# Side chain swaps in a minibinder against a CdiI immunity protein

The starting design is a helical minibinder of 84 residues, modelled with its third and fourth helices lying against a CdiI immunity protein domain-containing protein from Stenotrophomonas. All structures and binding effects here are computed predictions, not experimental findings.

Target: MRPYNIAVSALESFYSTEIGDWPGMIELFQEQLERTQAYREALRRELYESLHDPEFSWKSALWNEDFHVEEFDTEKDARSFVEKNVLPLVERALTKPRT

Starting design: SKGEEKEAEKIFAEIAKIADSLTIHELYEVAKKAVESLGKKFGINPRPIKALVNNLKELADVGLDKKDFVKAALKLFLLILRSQ

The binder's helix 3 begins beside target loops carrying the acidic Glu18 and Asp66, then runs past target Ser13 and Phe14 toward Ile6 and Tyr39. Helix 4 covers target Met25 and Leu28 and forms salt bridges with Glu31 and Arg35. Every swap below is in the binder.

1. Ala51, in helix 3, touches target Glu12 and Phe67, and its backbone hydrogen-bonds to Ser13. Can Ala51Ser be regarded as beneficial? No, it is predicted to be detrimental. The variant cannot be placed reliably on the target, so contacts offer no explanation.

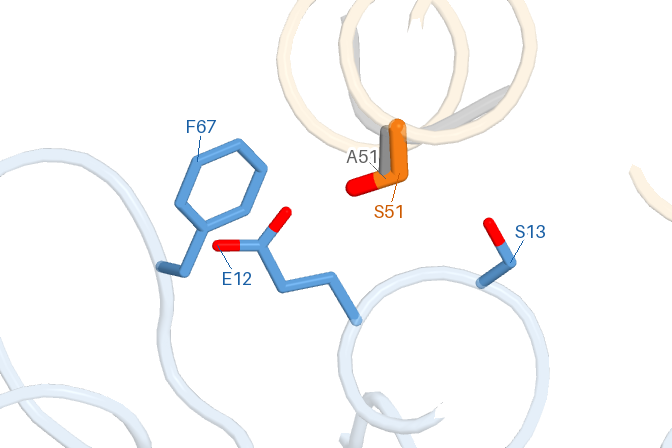
Ala51Ser, with the old side chain in gray, the new in orange, and target Glu12, Ser13 and Phe67 in blue. Only one of the repeated predictions is pictured each time, with dashes for its possible hydrogen bonds; the description keeps to bonds found in a majority of the models.

2. Further along helix 3, Glu58 hydrogen-bonds to target Asn5 and rests against Ile6. Does Glu58Val favour binding or disfavour it? It strongly favours it in the model. Valine gives up the hydrogen bond but meets target Ile6 and Tyr39, a patch that probably prefers a nonpolar neighbour to a charged one. This becomes the best design so far.

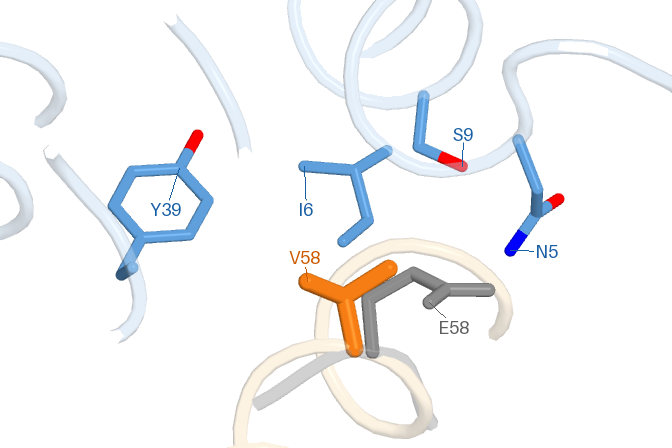
Glu58Val beside target Asn5, Ile6, Ser9 and Tyr39.

3. Asn54, in helix 3, only grazes target Arg2, Ser9, Glu12 and Phe67. If you tried Asn54Glu, what would you anticipate? The prediction is a steep decline. Glutamate forms a salt bridge with target Arg2 but also sits near Glu12, and repulsion between the acids may outweigh that gain.

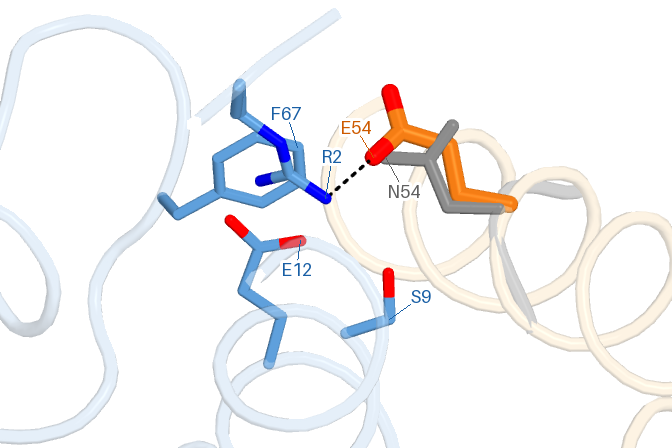
Asn54Glu with target Arg2, Ser9, Glu12 and Phe67.

4. Arg47, early in helix 3, forms a salt bridge with target Glu18, hydrogen-bonds to His68 and touches Asp66 and Phe67. What would Arg47Tyr do to engagement? Weaker engagement is predicted. Tyrosine still lies against target Glu18, Asp66 and His68, but a neutral ring probably cannot replace a positive charge among these acidic loops.

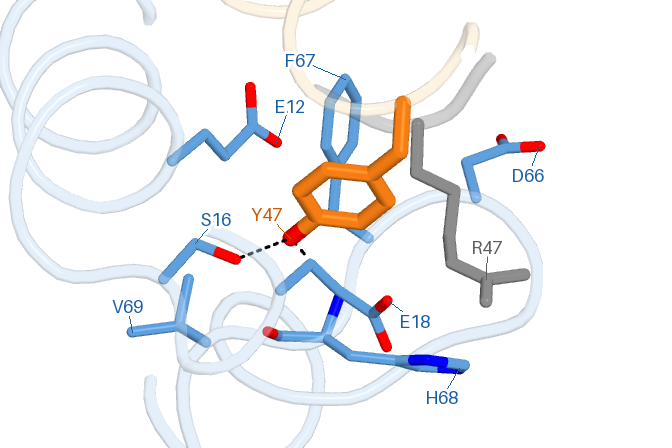
Arg47Tyr near target Glu18, Asp66, Phe67 and His68.

5. The binder's loop residue Asn45 hydrogen-bonds to target Glu18, the salt-bridge partner of Arg47. Does the Asn45His/Arg47His variant hold on more tightly? Seemingly not; its modelled grip loosens greatly. His45 makes no lasting contact, while His47 hydrogen-bonds to target Glu18 and the Asp66 backbone without a salt bridge. Either swap could contribute.

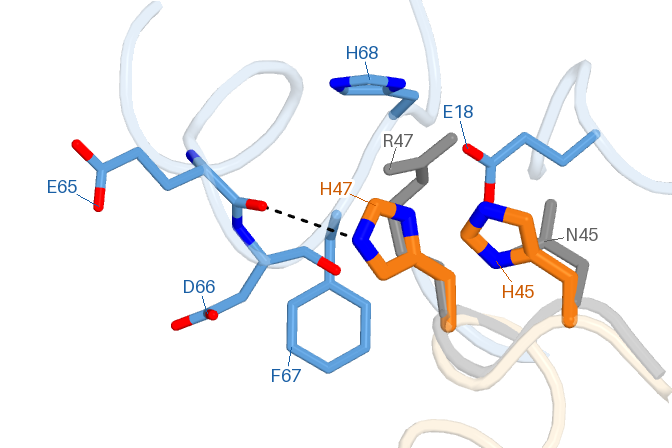
Asn45His/Arg47His with target Glu18, Asp66 and His68.

6. Can Arg47Asn, which shortens the side chain paired with target Glu18, be counted as beneficial? No, it is computed to be detrimental. Asparagine hydrogen-bonds to target Glu18 and the Asp66 backbone, but the salt bridge goes, as does binder Asn45's bond to Glu18. Neutral hydrogen bonds seem a poor substitute.

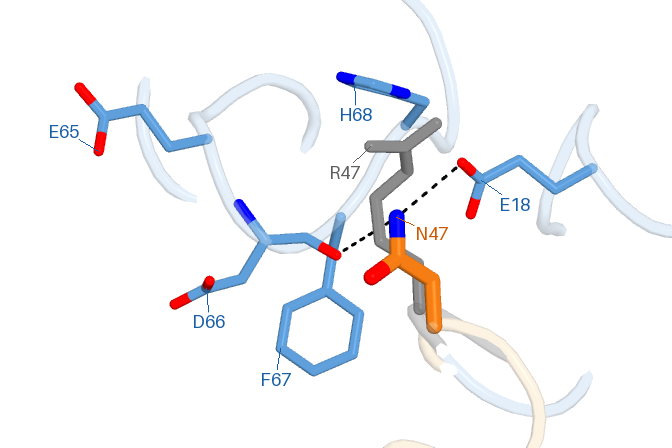
Arg47Asn beside target Glu18, Asp66 and His68.

7. Does Arg47His alone, at the same site between target Glu18 and Asp66, favour binding or disfavour it? The prediction is that it disfavours it. Histidine hydrogen-bonds to target Glu18 and touches Asp66 and His68, again without a salt bridge. The loss is milder than in trial 5, suggesting that Asn45His adds harm there.

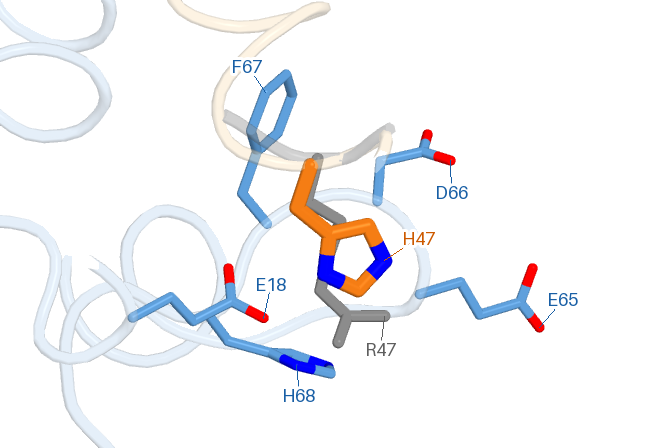
Arg47His near target Glu18, Asp66 and His68.

8. Pro48, in helix 3, leans on target Ile19. What would you anticipate from Pro48Ile? Essentially no change in predicted binding. Isoleucine reaches target Glu18 as well as Ile19, but binder Arg47 fits less closely against Glu18, so gains and losses may cancel. Proline stays.

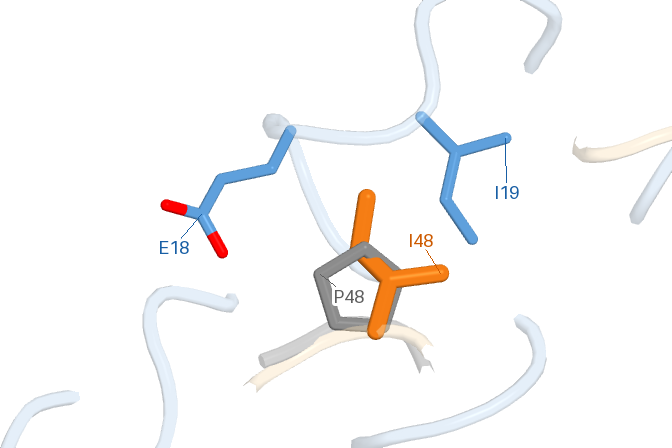
Pro48Ile with target Glu18 and Ile19.

9. In helix 4, Leu79 touches target Asp21, Gly24 and Met25. What consequence would you predict for Leu79Tyr? Probably no change in engagement, according to the model. Tyrosine also reaches target Ile19 and Leu28 and hydrogen-bonds to Asp21, while binder Arg47 loses its bond to target His68. Wider contact need not mean a better design, and leucine stays.

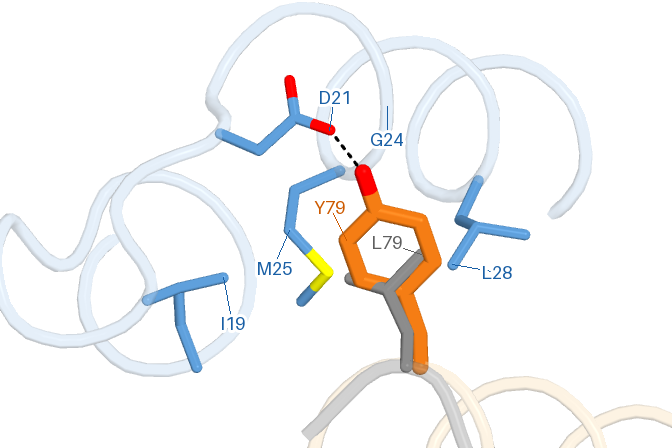
Leu79Tyr among target Ile19, Asp21, Gly24, Met25 and Leu28.

10. Ala72, in helix 4, has no consistent contact with the target. Does the Ala72Ile variant hold on more tightly? Seemingly yes, as modelled. Isoleucine reaches target Gln32, plausibly filling space that a methyl group leaves empty. The swap joins Glu58Val in the best design so far.

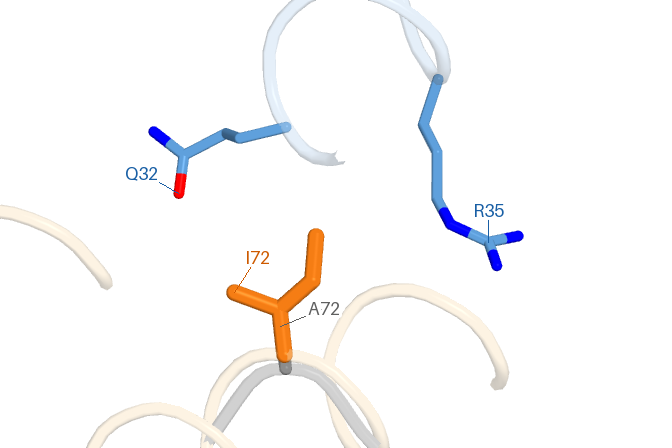
Ala72Ile beside target Gln32 and Arg35.

11. In helix 3, Ala51 sits against target Glu12 and Phe67, and Leu59 against target Gln32. Can Ala51Met/Leu59Ile be regarded as beneficial? No, it is predicted to be highly detrimental. Ile59 still meets Gln32, and Met51 extends to target Ser16 and Ile19, but binder Asn45 and Arg47 lose contacts with the target loops. Crowding by methionine is plausible, though neither swap is tested alone.

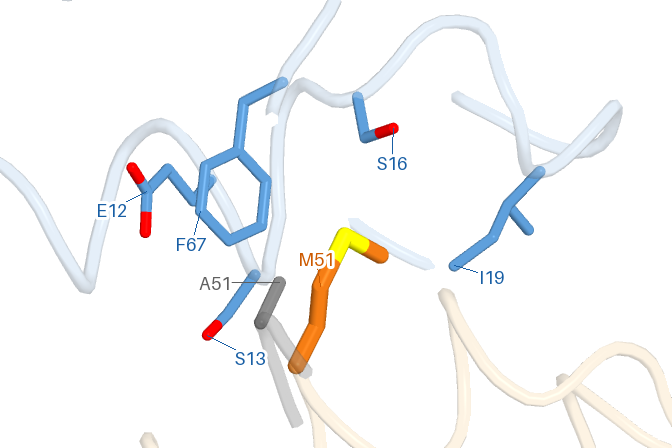
Ala51Met with target Glu12, Ser13, Ser16, Ile19 and Phe67.

12. Leu59 touches target Gln32, while Leu76, in helix 4, lies against target Phe14, Met25 and Leu28. Does Leu59Met/Leu76His favour binding or disfavour it? It is predicted to favour it. Met59 stays on Gln32, His76 meets target Ser13 and Leu28, and binder Asn54 gains a hydrogen bond to target Glu12. The helices may settle more comfortably, but neither swap can take sole credit. Both are carried forward.

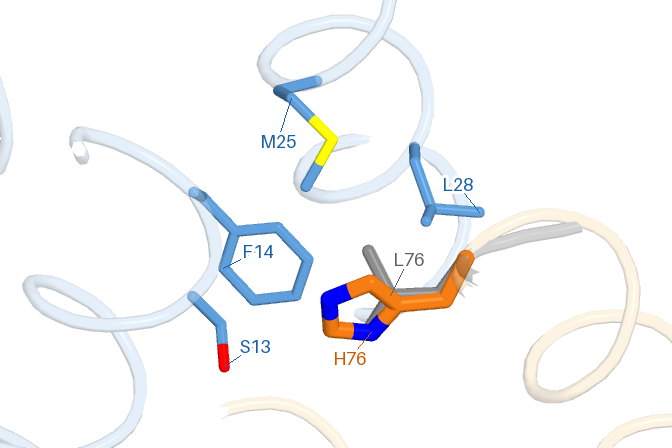
Leu76His near target Ser13, Phe14, Met25 and Leu28.

13. If you tried Pro48Val, where proline rests on target Ile19, what would you anticipate? Essentially no change in computed binding. Valine keeps that contact, suggesting, along with trial 8, that several nonpolar side chains serve equally well here. The swap is not kept.

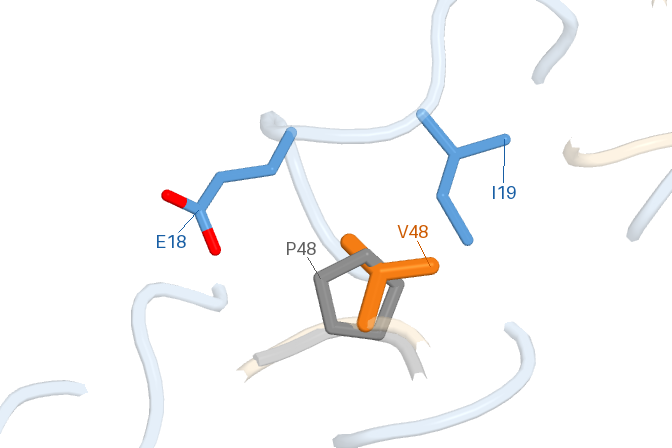
Pro48Val beside target Glu18 and Ile19.

14. Asn55, in helix 3, now touches target Phe14 and hydrogen-bonds to Gln32. What is the consequence of Asn55Ser? Engagement is expected to weaken. Serine only brushes target Ser9, Ser13, Phe14 and Gln32, and probably lacks the reach to keep asparagine's hydrogen bond.

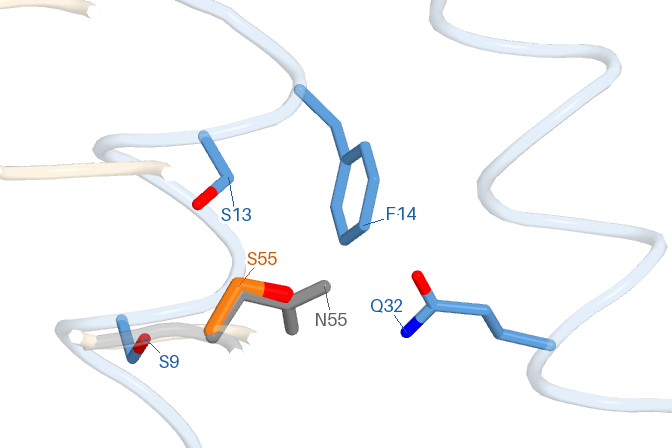
Asn55Ser with target Ser9, Ser13, Phe14 and Gln32.

15. Binder Arg47 pairs with target Glu18, and binder Asn55 with target Gln32. Does the Arg47Leu/Asn55Thr variant hold on more tightly? Seemingly not; its predicted grip loosens sharply. Leu47 touches only target Asp66, while Thr55 stays against Phe14 and bonds to Ser13 and the Ser9 backbone. Both original pairings are gone, and either loss could matter.

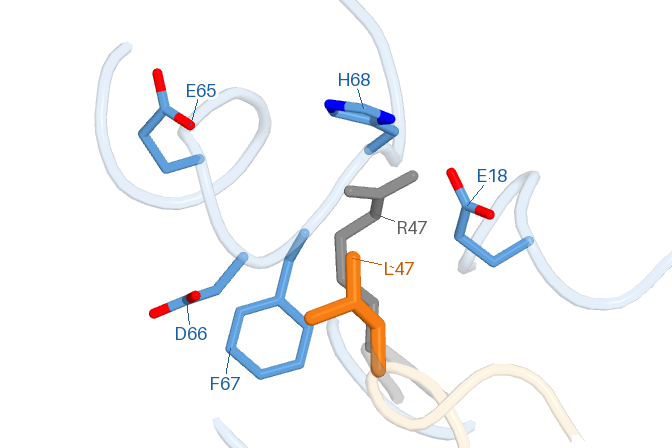
Arg47Leu near target Glu18, Asp66 and His68.

16. His76 lies against target Ser13 and Leu28. Can His76Tyr be called beneficial? No, it is inconsequential in the model. Tyrosine adds a hydrogen bond to target Ser13 and reaches Met25, so the contacts do not explain the lack of gain. Histidine stays.

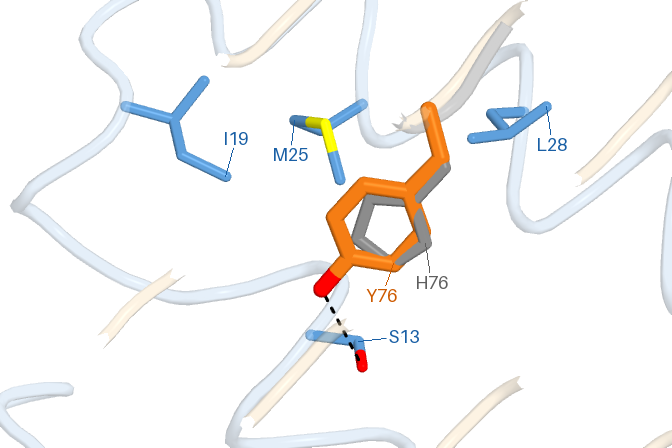
His76Tyr among target Ser13, Ile19, Met25 and Leu28.

17. Does Asn55Thr alone, replacing the amide that meets target Phe14 and Gln32, favour binding or disfavour it? It strongly disfavours predicted binding, even with Arg47 intact. Threonine again bonds to target Ser13 and the Ser9 backbone instead of Gln32. Like serine it seems too short, and its branched shape may fit this helix position poorly.

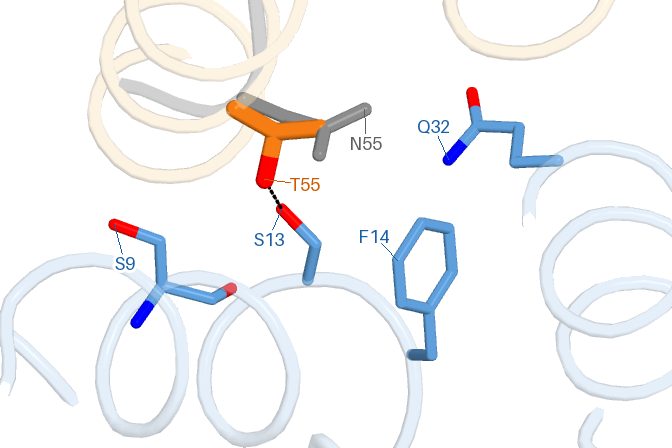
Asn55Thr beside target Ser9, Ser13, Phe14 and Gln32.

18. Lys50, in helix 3, forms a salt bridge with target Asp66 and touches Phe67, while His76 meets target Ser13 and Leu28. What would you anticipate from Lys50Asn/His76Arg? A decline in modelled binding. Arg76 hydrogen-bonds to target Ser13 and Gln32, but Asn50 merely skims Phe67. The lost salt bridge is a plausible cause, though the two effects cannot be separated.

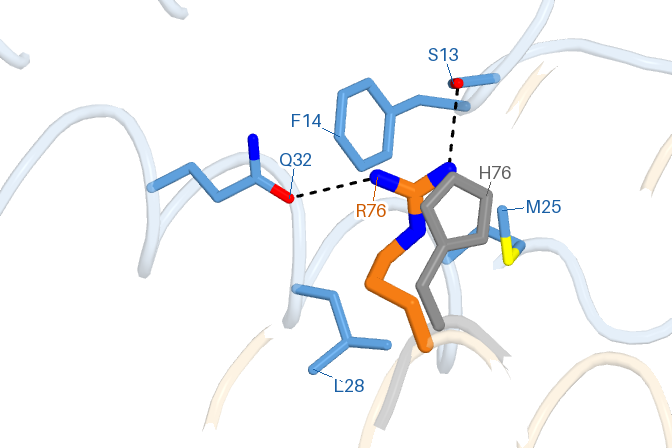
His76Arg with target Ser13, Phe14, Leu28 and Gln32.

19. Ala51 nestles against target Glu12 and Phe67, and Val58 against target Ile6 and Tyr39. What would Ala51Arg/Val58Ile do to engagement? Much weaker engagement is predicted. Ile58 keeps valine's partners, and Arg51 forms salt bridges with target Glu12 and Glu18, but binder Asn45 and Lys50 lose their bonds to the target loops. As in trial 11, bulk at position 51 may disturb its neighbours, although the second swap could contribute.

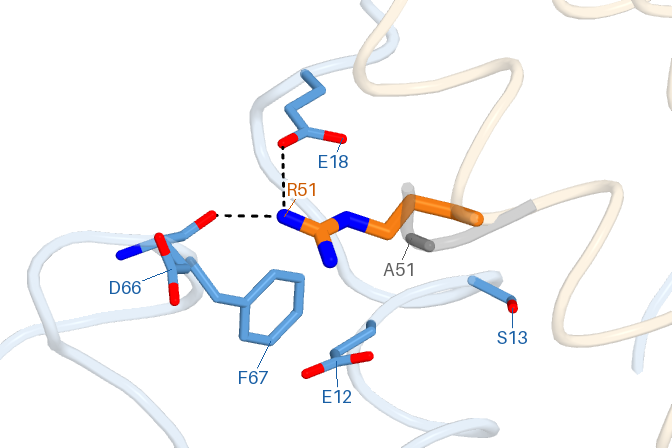
Ala51Arg near target Glu12, Ser13, Glu18, Asp66 and Phe67.

The best design overall comes from trial 12. It carries Glu58Val/Leu59Met/Ala72Ile/Leu76His and is predicted to bind far better than the start.

Final design: SKGEEKEAEKIFAEIAKIADSLTIHELYEVAKKAVESLGKKFGINPRPIKALVNNLKVMADVGLDKKDFVKIALKHFLLILRSQ

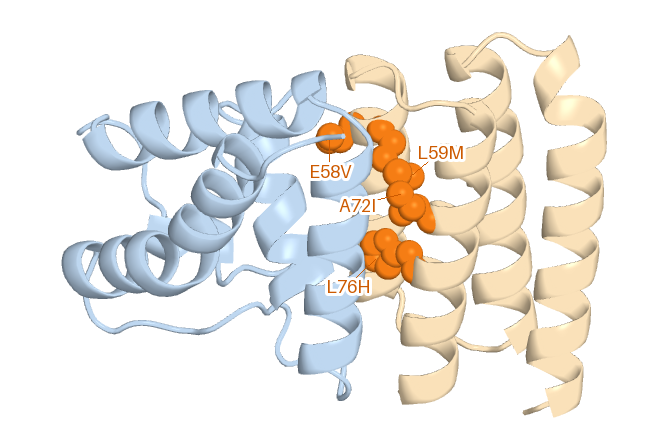
The final complex, with the target in pale blue, the binder in pale orange and side chains that differ from the start as orange spheres.

What does this target want from a binder? Facing its acidic loops, the predictions favour positive charge: Arg47 for target Glu18 and, less certainly, Lys50 for target Asp66, with binder Asn45 in support. In the middle of helix 3, they favour a small alanine at 51 and an asparagine at 55 that can reach target Gln32.

Elsewhere they favour nonpolar side chains, above all Val58 against target Ile6 and Tyr39, and also Ile72 against target Leu28, Glu31 and Gln32. Binder Met59 and His76 help as a pair. There is some freedom too, with valine or isoleucine tolerated at 48 and tyrosine at 76 or 79.

The predictions argue against a neutral residue at 47, glutamate at 54 beside target Glu12, serine or threonine at 55, and serine or probably anything bulky at 51. New contacts are no guarantee of better predicted binding, especially when they displace existing polar pairings.